# Substitutions in a nanobody against an RNA polymerase alpha C-terminal domain protein

The target is an RNA polymerase alpha subunit C-terminal domain-containing protein from Actinomadura litoris.

Target sequence: MATTRTLQPGDPIALLNLSPRAYNALMREGIRTIGDLAACDAFDLLDIRNFGTKSLDDVHTALIQHGLALKNGAGPA

Starting nanobody, numbered sequentially along the chain: QVQLQESGGGLVQAGGSLRLSCAVSGIAVSRAYLYWYRQAPGKQRELVAIIGTSGRTDYADSAKGRFTISRDNTKNTVYLQMDNLKPEDTAVYYCNAGVDRRSYWGQGTQVTVSS

A model of the two together, with the target as the first chain:
Amino acid sequence: MATTRTLQPGDPIALLNLSPRAYNALMREGIRTIGDLAACDAFDLLDIRNFGTKSLDDVHTALIQHGLALKNGAGPA
Amino acid sequence: QVQLQESGGGLVQAGGSLRLSCAVSGIAVSRAYLYWYRQAPGKQRELVAIIGTSGRTDYADSAKGRFTISRDNTKNTVYLQMDNLKPEDTAVYYCNAGVDRRSYWGQGTQVTVSS
């Protein structure tokens, strides 16, 4: 089920309800807003310490639920 | 119109190998990120392997050392070589292409690994 409102680029990534591992890794790297995250591709994220394919899959899944995508990321089916 | 078509699935005994193919039309595989996902019965779909535009690859922990993603730009096809297969690899395998914030999925191919 999609959220009741559209996320904006300035919104915090906390609204994505990512796993703690994914969330903490992104925040440590200064990726704090939806706009920051959407500017990345998958390998930008995979270069982050403690951020692997499970964390990437969390990001893809959360973004899809809000109608969003990484530059070259997996999107909605 | 972008289309992805997986093939190469089937029944194989544990310890065996299979090579999956994903034939792509409508976009050049050299300009996309290509993903293999799998979904076992009763489980969520999970990312297995990635190949980026530069040819850089990465794998889920469950696949490292056993699976290899590759592509052939001339044939516009991406592959997943699966070695030392285990019953827990049984799933429908899907390829996915991501480019310009658009994403395209294949229909999936069944892989069944018997003990």
């Amino acid at each position: 089920m999609a959220t009741t409102r559209t996320l904006q680029p300035g919104d915090p990534i906390a609204l994505l309800n990512l796993s703690p591992r994914a969330y903490n890794a992104l925040m440590r790297e200064g990726i704090r807003t939806i706009g920051d995250l959407a500017a990345c591709d998958a390998f930008d994220l995979l270069d982050i310490r403690n951020f692997g394919t499970k964390s990437l899959d969390d990001v893809h899944t959360a973004l899809i639920q809000h109608g969003l995508a990484l530059k070259n990321g997996a999107g909605p089916a | 119109q972008v289309q992805l078509q997986e093939s190469g699935g089937g029944l194989v005994q544990a310890g065996g190998s299979l090579r999956l193919s994903c034939a792509v039309s409508g976009i050049a595989v050299s300009r996309a990120y290509l993903y293999w996902y799998r979904q076992a019965p009763g489980k969520q779909r999970e990312l297995v392997a990635i190949i980026g535009t530069s040819g850089r690859t990465d794998y889920a922990d469950s696949a490292k050392g056993r699976f290899t993603i590759s592509r052939d730009n001339t044939k516009n096809t991406v592959y997943l070589q699966m070695d030392n297969l285990k019953p827990e690899d049984t799933a429908v395998y899907y390829c996915n292409a991501g480019v310009d914030r658009r994403s395209y999925w294949g229909q999936g191919t069944q892989v069944t690994v018997s003990s």

All structures and binding outcomes here are computed predictions, not experimental measurements.

## Y33F and R56L

Binder Y33, in CDR1, hydrogen bonds to target D41 and rests against D41, A42, F43 and N72. Binder R56, in CDR2, lies against target F43 and forms a salt bridge with D47. With Y33F and R56L together, the binder ends up with far worse predicted binding, and the starting design remains the running best.

The new side chains keep the packing, but neither can make a polar bond to an aspartate. The pose shifts, and binder Y35 and Y37 lose contacts with the target's N72–A74 loop. The lost polar bonds are a plausible cause, though the two substitutions cannot be judged separately.

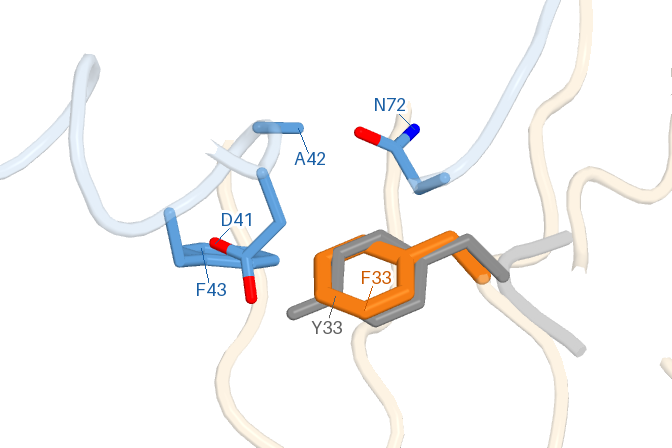
Y33F beside target D41, A42, F43 and N72, with the old side chain gray, the new one orange and the target's residues blue. Only one of the repeated predictions is pictured each time, with dashes for its possible hydrogen bonds; only those that persist from model to model count as bonds in the text.

## Y33F and G52Y

This mutant pairs Y33F, at the position bonded to target D41, with G52Y in CDR2, where the glycine only grazes target F43. The variant is predicted to bind the target far worse and is dropped.

The model cannot place it on the target with confidence, so there are no reliable new contacts to read. A tyrosine may not fit where the glycine sits, but Y33F could also be responsible.

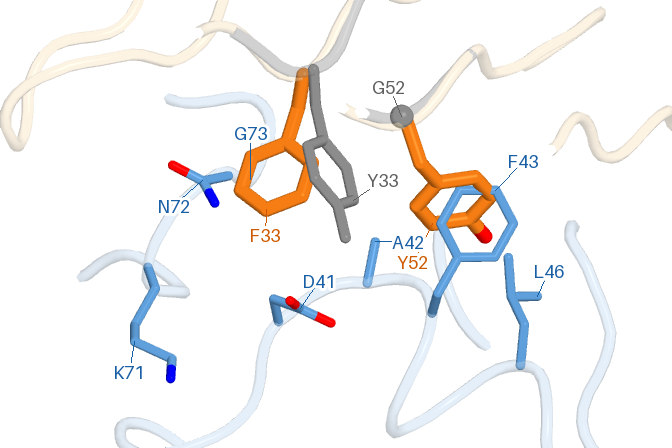
Y33F and G52Y laid onto the earlier design's pose, near target D41, A42, F43, L46 and the K71–G73 stretch.

## Y59T

Binder Y59, in CDR2, makes only glancing contact with target T53. When Y59T is introduced, predicted binding is improved, and this mutant becomes the running best.

The threonine is just as marginal to the interface, and binder S103 loses its contact with target A74. The contacts do not explain the gain.

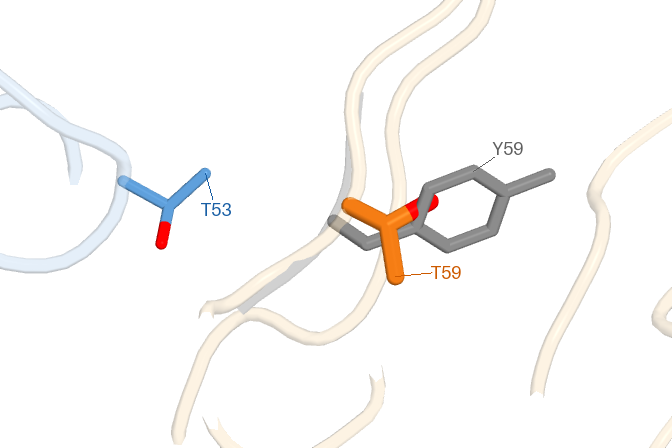
Y59T near target T53.

## V99L

Binder V99, in CDR3, brushes target K71 and N72. The V99L variant should bind less tightly than the running best, according to the prediction, so the valine stays.

Leucine brushes only target N72. Binder D100 loses its backbone hydrogen bond to that residue, while binder Y35 and Y37 lose contact with target G73 and A74, respectively. The cost seems to come from disturbed neighbors more than from the leucine's own contacts.

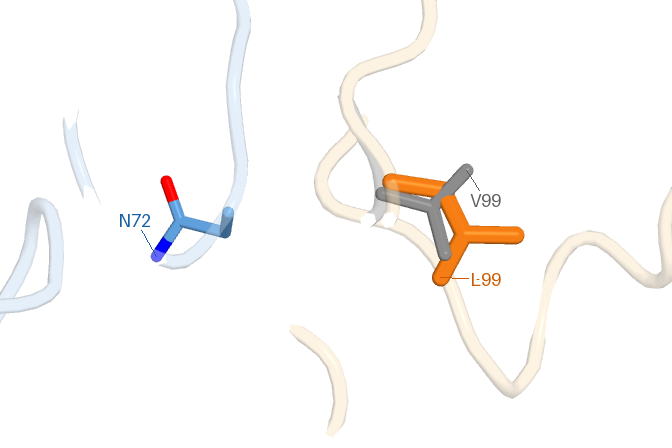
V99L near target N72.

## Y35L

Binder Y35, in CDR1, lies against target H60, G73 and A74 and hydrogen bonds to the backbone of N72. With Y35L, the binder ends up binding worse in the model, and the tyrosine is kept.

Leucine reaches only target A74. Binder N96 and V99 gain hydrogen bonds to the target's loop, but binder D100 loses its backbone pairing with target K71. A shorter side chain with no hydroxyl probably cannot both bridge to the target's H60 helix and hold the loop.

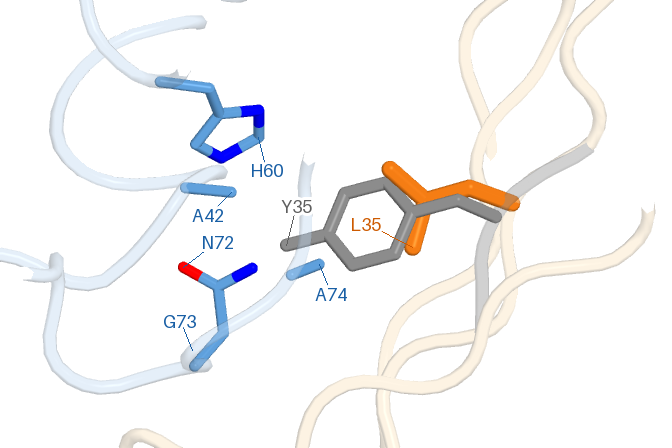
Y35L among target A42, H60, N72, G73 and A74.

## N96Y

Binder N96, at the base of CDR3, rests against target A74. The N96Y variant is predicted to bind the target far worse and is not carried forward.

The tyrosine contacts target A74 and G75 and hydrogen bonds to their backbones. However, binder Y35 and Y37 lose G73 and A74, and the backbone bond between binder D100 and target K71 breaks. The large ring likely gains its contacts by displacing the loop from its other partners.

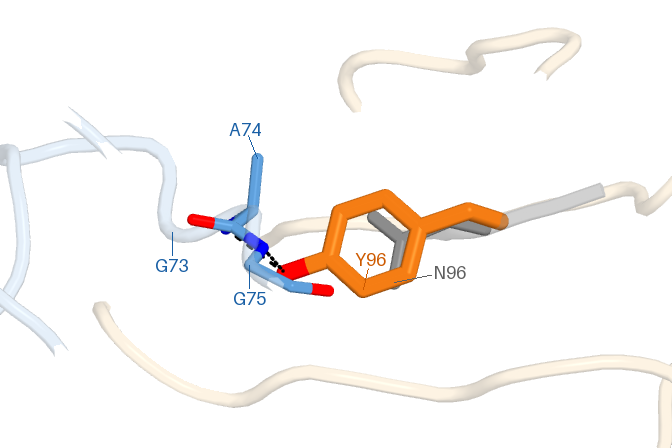
N96Y beside target G73, A74 and G75.

## Y33W

In the running best, binder Y33 sits against target D41, A42, F43 and N72. When Y33W is introduced, predicted binding is greatly weakened, and the running best is unchanged.

Tryptophan touches the same residues, and binder Y37 picks up target P76. But Y37 loses A74, and binder Y35 loses both G73 and its bond to the N72 backbone. The bulkier ring may push the target's loop out of position.

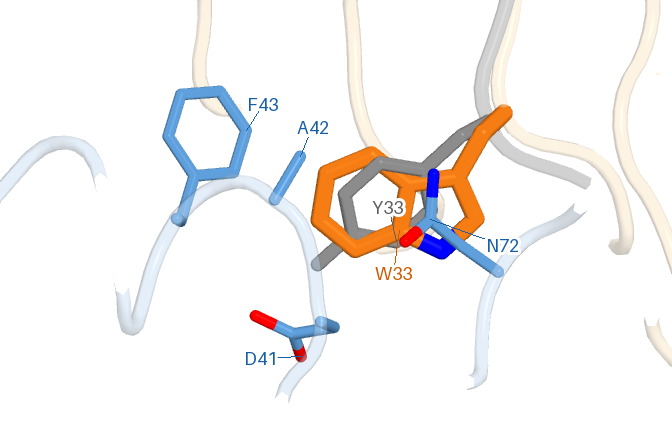
Y33W beside target D41, A42, F43 and N72.

## Y33F and I50Y

Here Y33F, at the position facing target D41–F43 and N72, comes with I50Y in CDR2, where the isoleucine makes hydrophobic contact with target F43 and L46. The variant is expected to bind far less tightly than the running best and is set aside.

The binder adopts a different pose, with F33 against target F43, L46 and L56, and Y50 hydrogen bonded to target D57 and H60. A tyrosine may be too large or polar for the isoleucine's spot, although neither substitution is isolated.

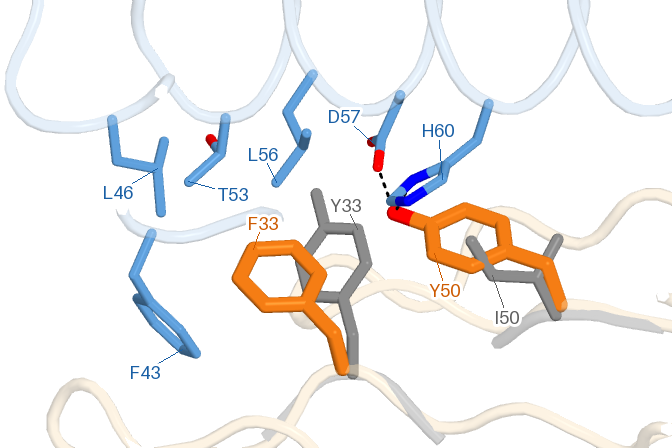
Y33F and I50Y with the old binder laid onto the new pose, near target F43, L46, T53, L56, D57 and H60.

## R101Y

Binder R101, in CDR3, hydrogen bonds to the backbones of target A38 and A69, lies along K71 and pairs with it backbone to backbone. With R101Y, the binder ends up with better predicted binding, and this mutant is the new running best.

Tyrosine gives up the bond to target A69 but keeps those to A38 and K71, and it adds packing against A38 and L70. The ring probably covers this patch better while its hydroxyl still reaches the backbone. Removing a positive charge beside the target's lysine may also help.

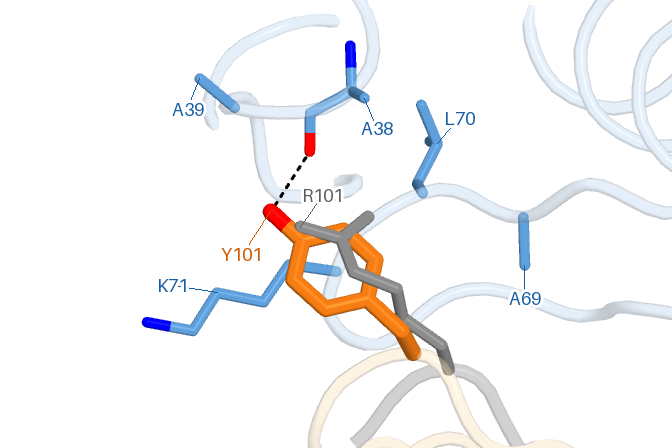
R101Y among target A38, A39, A69, L70 and K71.

## Y35M and Y101V

Binder Y35 touches target H60 and G73 and bonds to the N72 backbone, while binder Y101 covers target A38, L70 and K71. The variant carrying Y35M and Y101V binds far worse in the prediction, so both tyrosines stay.

Methionine reaches only target A74, and valine only A69. The hydrogen bonds at both positions disappear, and binder Y37 and N96 lose target A74. Scattered gains, including a bond from binder Y33 to target D41, apparently do not compensate. How the loss divides between the substitutions is unknown.

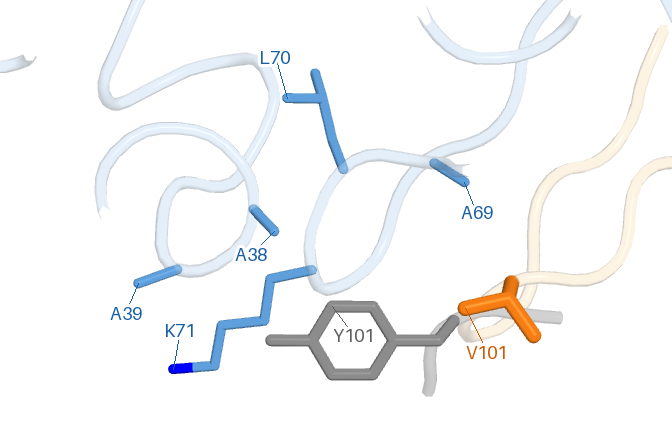
Y101V among target A38, A39, A69, L70 and K71.

## G98H

Binder G98, in CDR3, lies just within reach of target N72 and G73. When G98H is introduced, predicted binding is sharply weakened, and the glycine is retained.

Histidine contacts target A69, L70 and N72 and hydrogen bonds to the latter two. The loop's other contacts rearrange: binder Y35 trades its bond with the N72 backbone for a different bond to that residue and loses G73, and binder Y37 loses A74. The absence of a side chain here may be what lets the target's loop settle in.

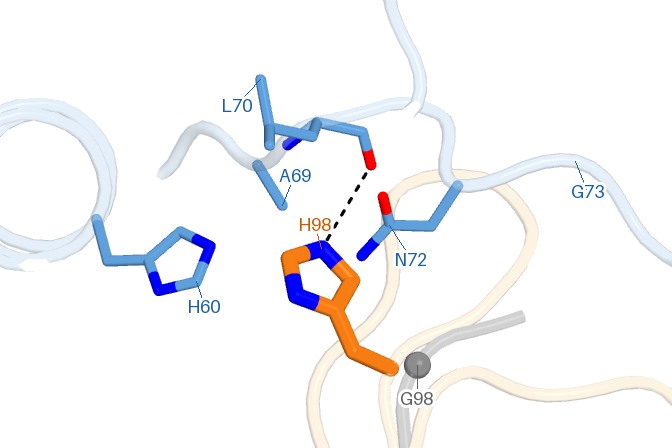
G98H among target H60, A69, L70, N72 and G73.

## Y33N and V99F

Binder Y33 rests against target D41, A42, F43 and N72, and binder V99 skims target K71 and N72. The variant with Y33N and V99F is predicted to bind more tightly than the running best and takes its place.

Asparagine hydrogen bonds to target D41 and still touches N72, while giving up A42 and F43. Binder D58 also loses target F43, and the phenylalanine at 99 remains peripheral. A compact polar partner may suit the target's aspartate better than a ring does, but the gain belongs to the pair.

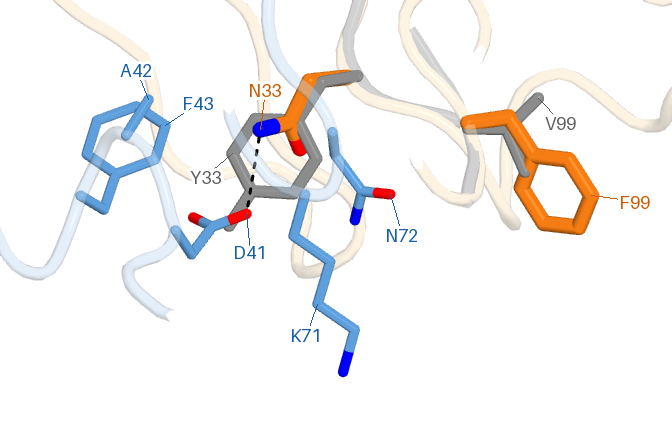
Y33N and V99F near target D41, A42, F43, K71 and N72.

## G98H alongside N33 and F99

In the updated binder, G98 still only grazes target N72 and G73. With G98H, the binder ends up binding far worse in the model, and the substitution is dropped.

This time the histidine lies against target H60, yet binder Y35 and Y37 lose the same contacts with the N72–A74 loop. Different placements with a similar cost suggest that there is little room for this side chain.

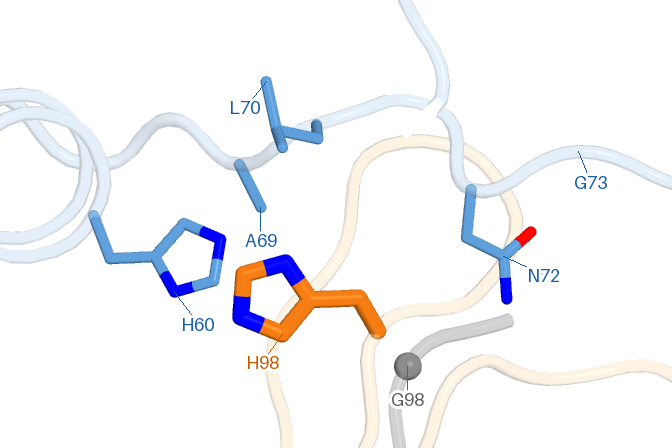
G98H in the updated binder, among target H60, A69, L70, N72 and G73.

## Y35A

Binder Y35 spans target H60, G73 and A74 and bonds to the N72 backbone. The Y35A variant is predicted to bind the target worse, and the running best stands.

Alanine makes no consistent contact with the target, and the only gain is between binder S103 and target A74. Together with the leucine result, this suggests that the tyrosine's reach and hydroxyl are hard to replace.

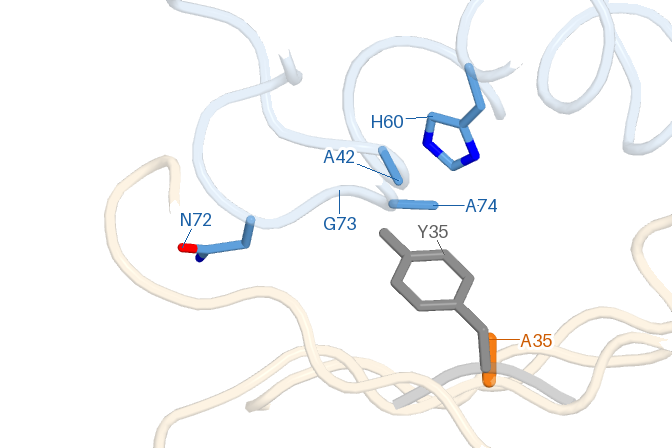
Y35A near target A42, H60, N72, G73 and A74.

## F99W

Binder F99 sits at the edge of the interface, by target K71 and N72. When F99W is introduced, predicted binding is left essentially unchanged, and the phenylalanine stays.

Tryptophan makes the same faint contacts, so its extra bulk probably lies outside the interface. These contacts do not explain why leucine fared worse than valine at this position.

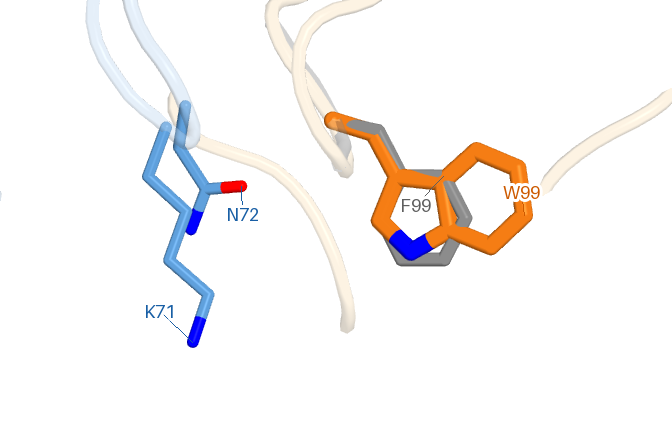
F99W near target K71 and N72.

## S103H

Binder S103, in CDR3, touches target G75 and hydrogen bonds to its backbone. The S103H variant should, by the prediction, bind far less tightly than the running best, and it is not kept.

Histidine leaves G75 for target H60, I64 and A69. Binder R31 now meets target A74, while binder Y35 and Y37 lose contacts with the N72–A74 loop. Replacing the small hydroxyl side chain with a ring appears to reposition that loop.

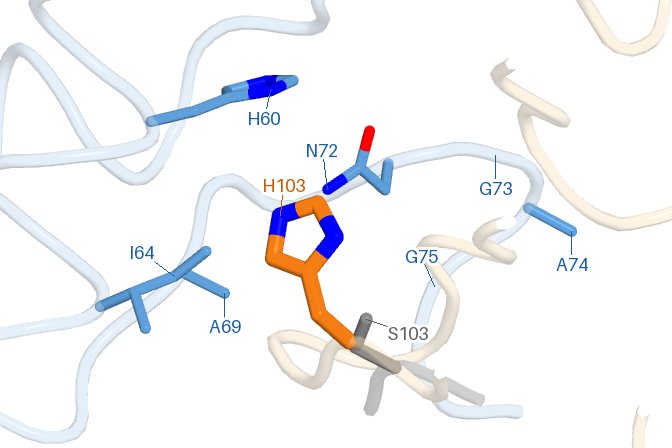
S103H among target H60, I64, A69 and the N72–G75 loop.

## The resulting design

The best design overall carries Y33N, Y59T, V99F and R101Y. It is predicted to bind far better than the starting nanobody, and its interface is modelled with confidence.

Final sequence: QVQLQESGGGLVQAGGSLRLSCAVSGIAVSRANLYWYRQAPGKQRELVAIIGTSGRTDTADSAKGRFTISRDNTKNTVYLQMDNLKPEDTAVYYCNAGFDYRSYWGQGTQVTVSS

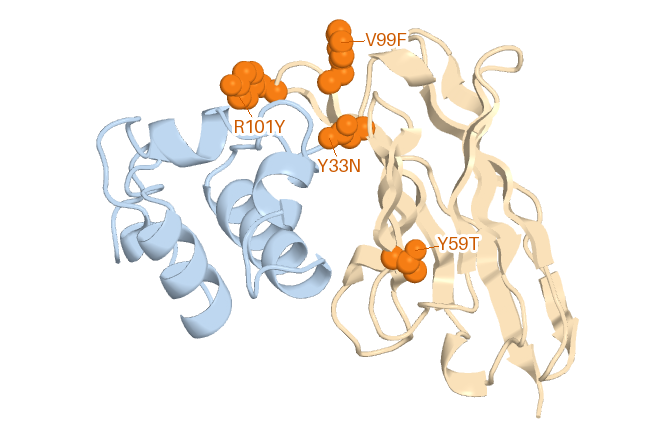
The whole final complex, with the target pale blue, the binder pale orange and the side chains that differ from the start as orange spheres.

## What this target wants from a binder

The predictions favor a binder that holds the target's K71–G75 loop, largely through its backbone. Binder Y35 bonds to target N72, D100 to K71 and N72, and S103 and W105 to G75, while Y37 and N96 rest against A74. Tyrosine is favored at 35, where it also reaches target H60, and at 101, where it covers target A38, L70 and K71. Small residues are favored around the loop: asparagine at 96, glycine at 98 and serine at 103.

On the target's helices, the best design places binder I50 against F43, L47 against L56 and D57, and Y37 in a hydrogen bond with H60. Binder R56 pairs with target D47, and N33 bonds to target D41 just before the helix. None of these choices is tested alone. At the rim, the predictions favor threonine over tyrosine at 59 and accept phenylalanine or tryptophan at 99.

They disfavor tryptophan at 33, aliphatic side chains at 35, leucine at 99, and added rings at 96, 98 or 103. Above all, they disfavor new contacts that come at the cost of the hold binder Y35 and Y37 have on the target's loop.